The starting design is an 82-residue minibinder that lays its first strand alongside a strand of the target, a CarD-like/TRCF RNAP-interacting domain-containing protein from Bacillota. All structures and outcomes here come from a structural model and remain unverified predictions.

Target: MFDKGEMVFYKNIGVCKVVDITKLDFAMDEDQKYYVMESVFKNGVNYVPVGAGIENIRNIISKEEAEKLIDMIPEIEAEAILDLATKEMTEYYEEKINSGDPLDILKLTLSIDRKKEILAEEKKKFGAIDDNYLKKAIDMLFEEIAAAVGIEKEKMPQYIKDRTGYNFTE

Starting binder: DSLERFLRLFRLFERLFGDEDSFQLSVYRDEDDDGLTFEFSFWTKSGRFKSFEVPAEELREENADEFRDKAKRLKAEAEEEQ

The predicted pose of the binder on its target:
Amino acid sequence: MFDKGEMVFYKNIGVCKVVDITKLDFAMDEDQKYYVMESVFKNGVNYVPVGAGIENIRNIISKEEAEKLIDMIPEIEAEAILDLATKEMTEYYEEKINSGDPLDILKLTLSIDRKKEILAEEKKKFGAIDDNYLKKAIDMLFEEIAAAVGIEKEKMPQYIKDRTGYNFTE
Amino acid sequence: DSLERFLRLFRLFERLFGDEDSFQLSVYRDEDDDGLTFEFSFWTKSGRFKSFEVPAEELREENADEFRDKAKRLKAEAEEEQ
Repeated sequence: MFDKGEMVFYKNIGVCKVVDITKLDFAMDEDQKYYVMESVFKNGVNYVPVGAGIENIRNIISKEEAEKLIDMIPEIEAEAILDLATKEMTEYYEEKINSGDPLDILKLTLSIDRKKEILAEEKKKFGAIDDNYLKKAIDMLFEEIAAAVGIEKEKMPQYIKDRTGYNFTE
Repeated sequence: DSLERFLRLFRLFERLFGDEDSFQLSVYRDEDDDGLTFEFSFWTKSGRFKSFEVPAEELREENADEFRDKAKRLKAEAEEEQ
């Protein structure tokens, strides 16, 4: 499935590197193998049973794919979701994040960022739920692109600005 | 020691999740010291992600039933949201 050294995107967790595939002596099922996956941008290690949850793990996108994704930003017509009840809005955000699709996550990120901009212009509060989902979407998006392009995650806002002119709402 | 205890409790979580469920364990190192944070995570069949953290000092066999009950509640809650 995945080999040692592969860079993967692990849904809801982030970009990881497979550092080992091994049985864990202290696990109750001594025959079960685990992927040992280090989070690339977080200080953590993930233990994933081999054969489980394969739909939640994929290789990261290529550098070329990441560059194309970023270059699409000026062409994406992001629409803010302003009129949904909180439950419906949350379900939509979760659907896009859980898809694990970089384009869906990019579109969601731009949509929520646009909402932040509109609310700021109207002198209205940007709610905590929206803020949390924007941060989660940005985190997922930046981790994968930074890993694919080979730059530091912290430099991602400037990289996007330099390449496309897009500025995220402060 | 704490990692071994967390992974030994892994079986309790496996019994809550069938072969079709997805789950995993995460160990995070605290930024300020060598403290560890342990996290159990799973995806429901509908694709919902749920997790809970366990402080290293609470990783004891006497707490196993409490952790099992917490995981059961989270799984049941996630399935009700479908």

Binder residues L25, V27 and R29 form backbone hydrogen bonds with target Y47, V45 and N43. The binder's first helix rests against target F26, M28 and Y34, while binder W43 and F49, on the second and third strands, cover the region around target N12. Each step mutates the best design so far, called the reference.

We begin with V27R, in the binder's first strand, where valine pairs with target V45 through the backbone. Predicted affinity for the target is about unchanged, and the reference stays. Arginine preserves the pairing, leans on V45 and hydrogen-bonds to target Y47, while binder W43 loses its bond to target N12. These gains and losses may cancel.

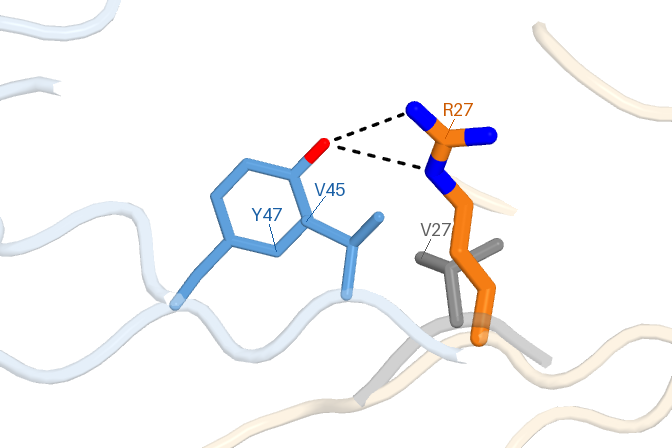
V27R beside target V45 and Y47, with the old side chain gray, the new one orange and target residues blue. Throughout, dashed lines are the polar contacts of just the one model drawn; only those that persist from model to model count as bonds in the text.

In the same strand, L25V replaces a leucine that meets target Y47 with both backbone and side chain. This variant is predicted to bind better and becomes the reference. Valine keeps the backbone bond but gives up the side-chain contact, and the bond from binder W43 to target N12 lapses. The contacts do not explain the gain, though valine's β-branched shape favors strands and may steady the pairing.

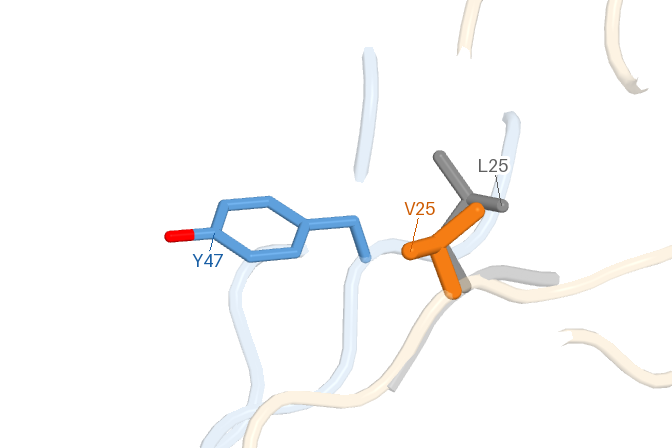
L25V beside target Y47.

E14Y alters a glutamate in the first helix that touches target A27 and M28 and hydrogen-bonds to the backbone of target M28 and D29. Carrying it, the binder is greatly impaired in predicted binding. Tyrosine retains only the A27 contact, and binder F10, R15 and F23 lose contacts too. The carboxylate probably anchors this target loop through its backbone NH groups, a job the bulky ring cannot take over.

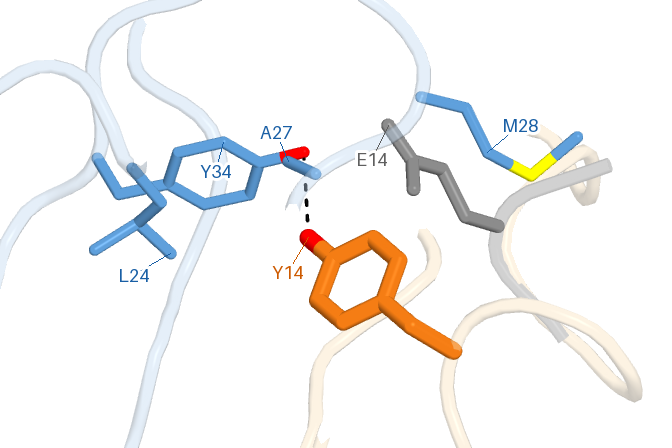
E14Y with target L24, A27, M28 and Y34, the old binder laid onto the new pose.

One residue along, R15H replaces an arginine lying against target M28. Relative to the reference, modelled binding holds about level, so arginine stays. Histidine touches M28 as well, suggesting that this contact does not need a long, charged side chain.

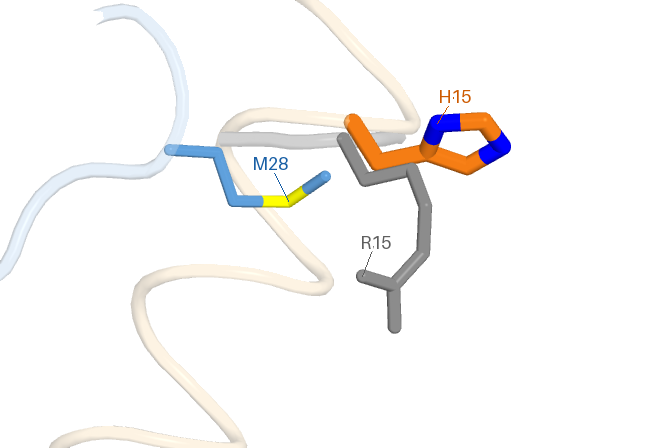
R15H beside target M28.

The next step combines Q24D and R48Y. Binder Q24, in the first strand, hydrogen-bonds to target Y10 and sits among Y10, I13 and V48, while binder R48, in the third strand, only grazes target N98. Predicted affinity falls sharply, and both mutations are dropped. The model finds no reliable placement for the binder. Burying aspartate among nonpolar groups could be costly, but the two effects cannot be separated.

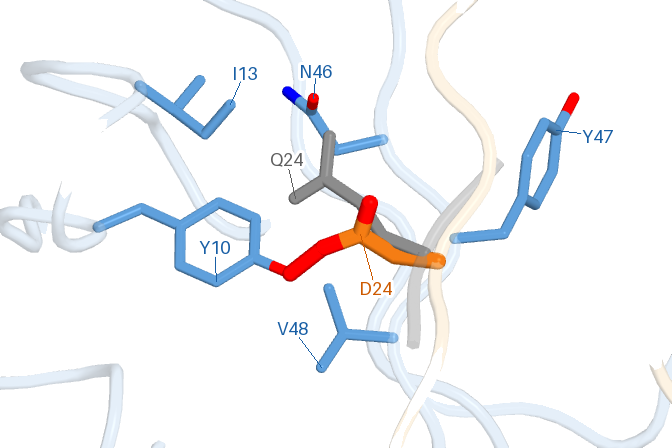
Q24D with target Y10, I13, N46, Y47 and V48.

In the third strand, F49H changes a phenylalanine that covers target N12 and I13. The variant is expected to be less able to bind and is set aside. Histidine reaches N12 alone. Its smaller, more polar ring may suit this partly nonpolar patch less well.

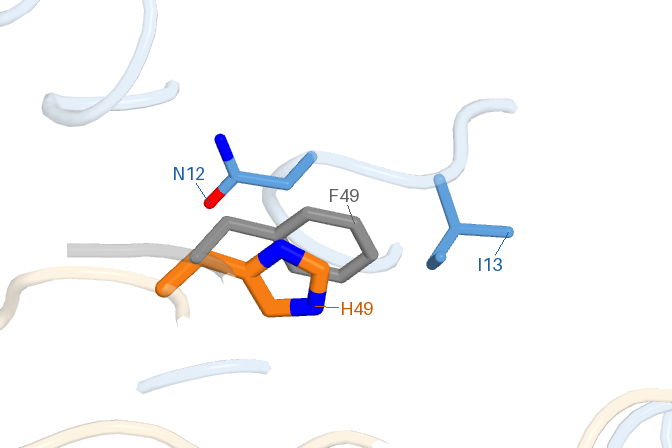
F49H beside target N12 and I13.

Q24V returns to the glutamine that bonds to target Y10 and contacts target I13 and V48. With it, computed binding improves, giving a new reference. Valine nestles against target Y10, N46 and V48, while binder W43 regains its bond to target N12 and also reaches I13. A compact, nonpolar, strand-favoring residue apparently offers more here than glutamine's hydrogen bond does.

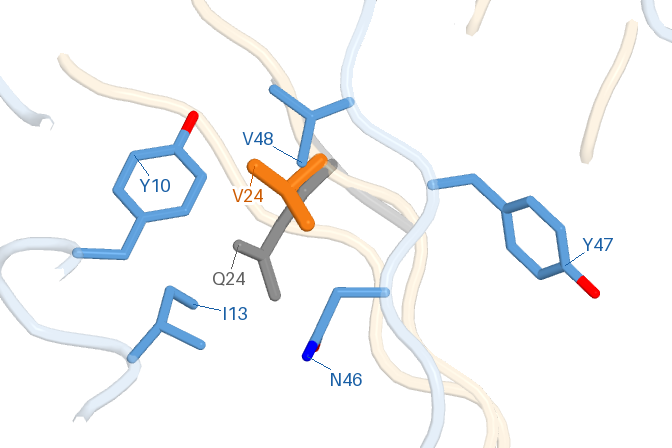
Q24V with target Y10, I13, N46, Y47 and V48.

Now V25E and F49L come together. Binder V25 pairs with the backbone of target Y47, and binder F49 lies over target N12 and I13. Predicted binding deteriorates badly, and neither is kept. No dependable pose emerges. Glutamate could disturb the paired strand and leucine could leave a gap, but this step cannot divide the blame.

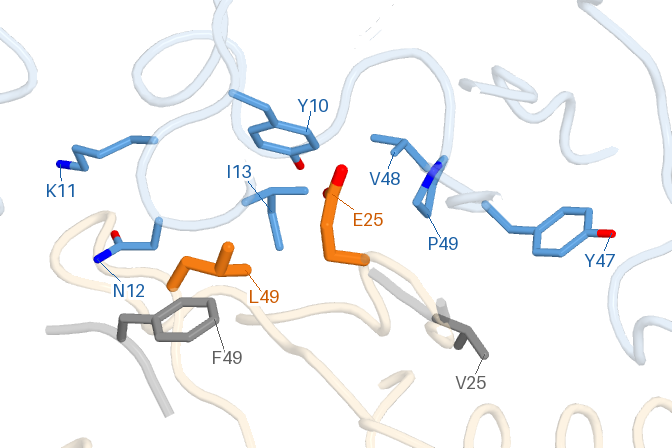
V25E and F49L laid onto the earlier design's pose, with target Y10 to I13 and Y47 to P49.

V24M lengthens the binder side chain that sits among target Y10, N46 and V48. Modelled affinity is reduced, so valine remains. Methionine keeps those neighbors and adds target I13, which shows that more contact need not help. Like glutamine, it is long and flexible, and this site seems to prefer something short and branched.

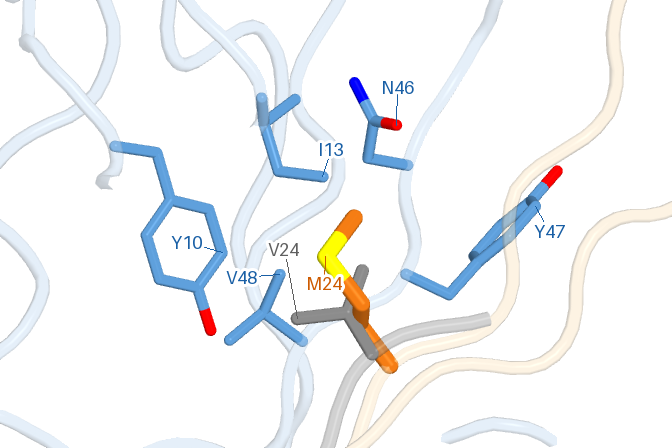
V24M with target Y10, I13, N46, Y47 and V48.

The following step pairs Y28H with F49L. Binder Y28, in the first strand, rests on target K42 and G44, while binder F49 covers target N12 and I13. The variant is predicted to bind less well and is discarded. Histidine merely brushes target N43 and G44, leucine holds only N12, and binder W43 loses its bond to N12. Shrinking either large aromatic side chain could be responsible. Since F49L permits a pose here, the earlier collapse probably involves V25E.

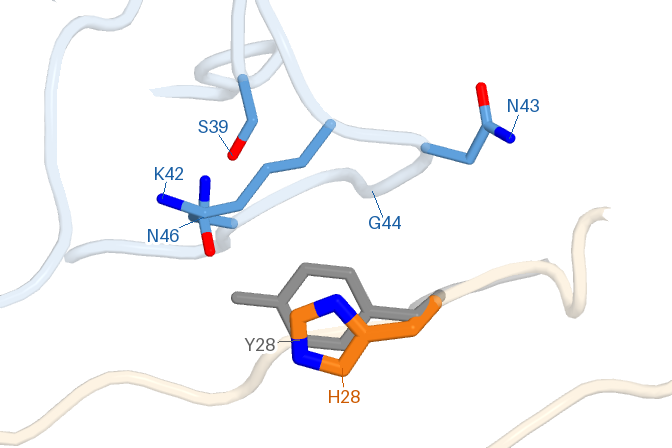
Y28H with target S39, K42, N43, G44 and N46.

S22D changes a first-strand serine that just skims target A52, G53, E55 and N56. With aspartate, the binder is essentially unchanged in predicted binding, and the reference stands. The new side chain settles against A52 and G53 and hydrogen-bonds to the G53 backbone. It also brings a negative charge near E55, which may offset the benefit.

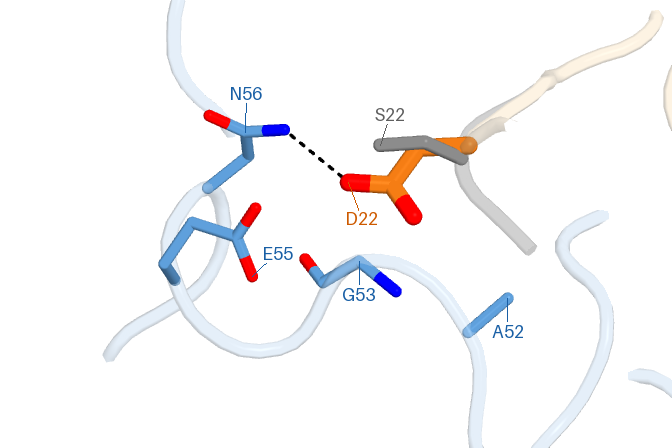
S22D with target A52, G53, E55 and N56.

Next come L7H and R48L. Binder L7, in the first helix, contacts target F26, whereas binder R48 has no lasting contact with the target. Computed binding improves, and both mutations enter the reference. Histidine still meets F26, and leucine makes no stable contact. Binder F10 and R11 gain contacts with target L24 and F26 respectively, while binder F49 loses target I13. The helix may seat better against the loop, or leucine may stabilize the binder's sheet, so neither mutation can claim the credit alone.

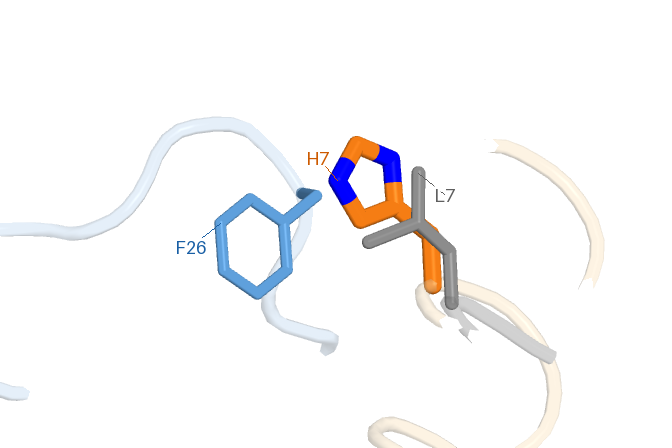
L7H beside target F26.

E39R reverses a charge in the binder's second strand, at a position with no persistent target contact. Predicted affinity is much the same, and glutamate is retained. Arginine does not engage the target either, which probably explains the indifference. Elsewhere, binder S22 bonds to the backbone of target G53 and binder F49 recovers target I13, with no evident benefit.

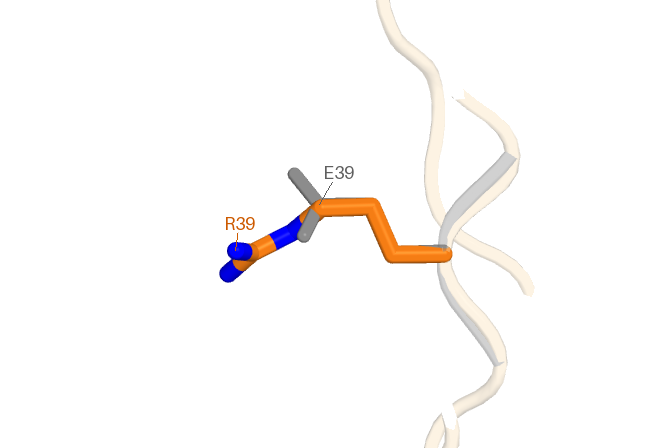
E39R, with no target residue close enough to be drawn.

F23N replaces a first-strand phenylalanine that lies against target Y34 and P49. The variant is expected to bind more weakly and is not adopted. Asparagine only glances off target Y47 and P49. Binder E14 trades its bond to the backbone of target D29 for one to Y34, and binder F10 gains target Y47 as binder V24 loses target N46. A small polar residue probably cannot fill the hydrophobic space that the ring occupies.

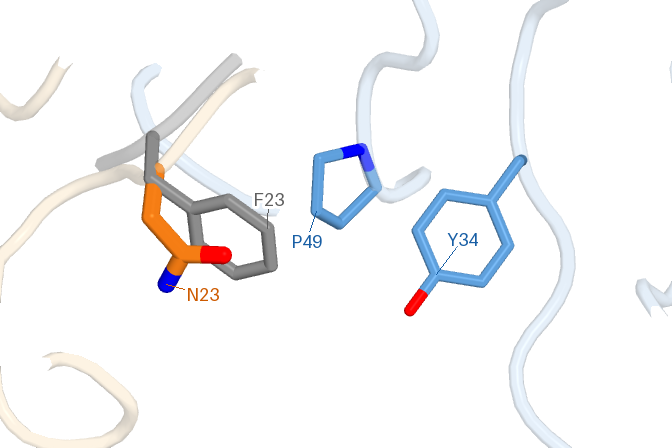
F23N beside target Y34 and P49.

D30N removes a charge from a first-strand residue that has no regular partner on the target. With it, modelled binding is about the same, so the reference is kept. Asparagine also stays unengaged, and this charge seems to matter little.

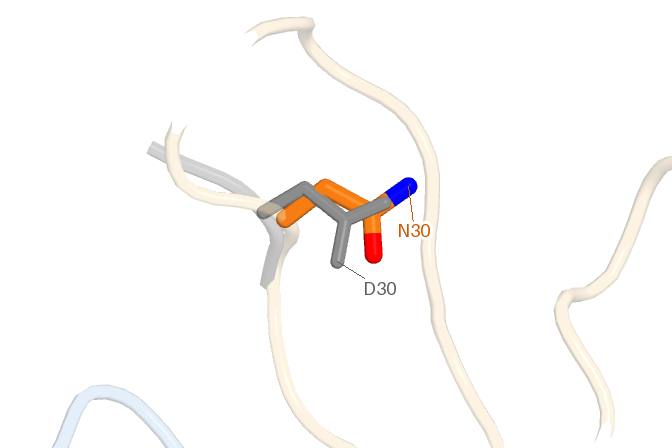
D30N, with no target residue close enough to be drawn.

The best design overall carries L7H, Q24V, L25V and R48L. It is predicted to bind far better than the starting design, and its interface is modelled with confidence.

Final binder: DSLERFHRLFRLFERLFGDEDSFVVSVYRDEDDDGLTFEFSFWTKSGLFKSFEVPAEELREENADEFRDKAKRLKAEAEEEQ

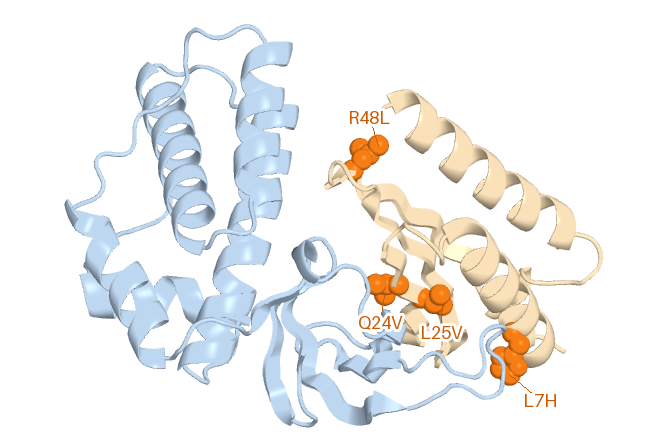
The whole final complex, with the target pale blue, the binder pale orange and side chains that differ from the start as orange spheres.

For this target, the predictions favor a binder strand whose positions 25, 27 and 29 pair with the backbone of target Y47, V45 and N43. Short, branched, nonpolar residues suit binder positions 24 and 25, and valine beats the longer alternatives at both. Acidic residues there are suspect, although they are tested only alongside other mutations.

Around that strand, the model favors large aromatic side chains on the binder: F23 against target Y34 and P49, F49 at target N12, and possibly Y28 over target K42 and G44. Binder W43 also spans target Y10, N12, I13 and N56, but is never varied. On the helix, the preference is for binder E14 gripping the backbone of target M28 and D29, with positions 7, 10, 11 and 15 lining the same loop. Histidine at binder position 7 and leucine at 48 are supported only as a pair.

The predictions argue against a bulky ring at binder position 14 and against smaller, polar replacements at 23 or 49. They show little to gain from the substitutions tried at 15, 22, 27, 30 and 39, even where a new hydrogen bond forms.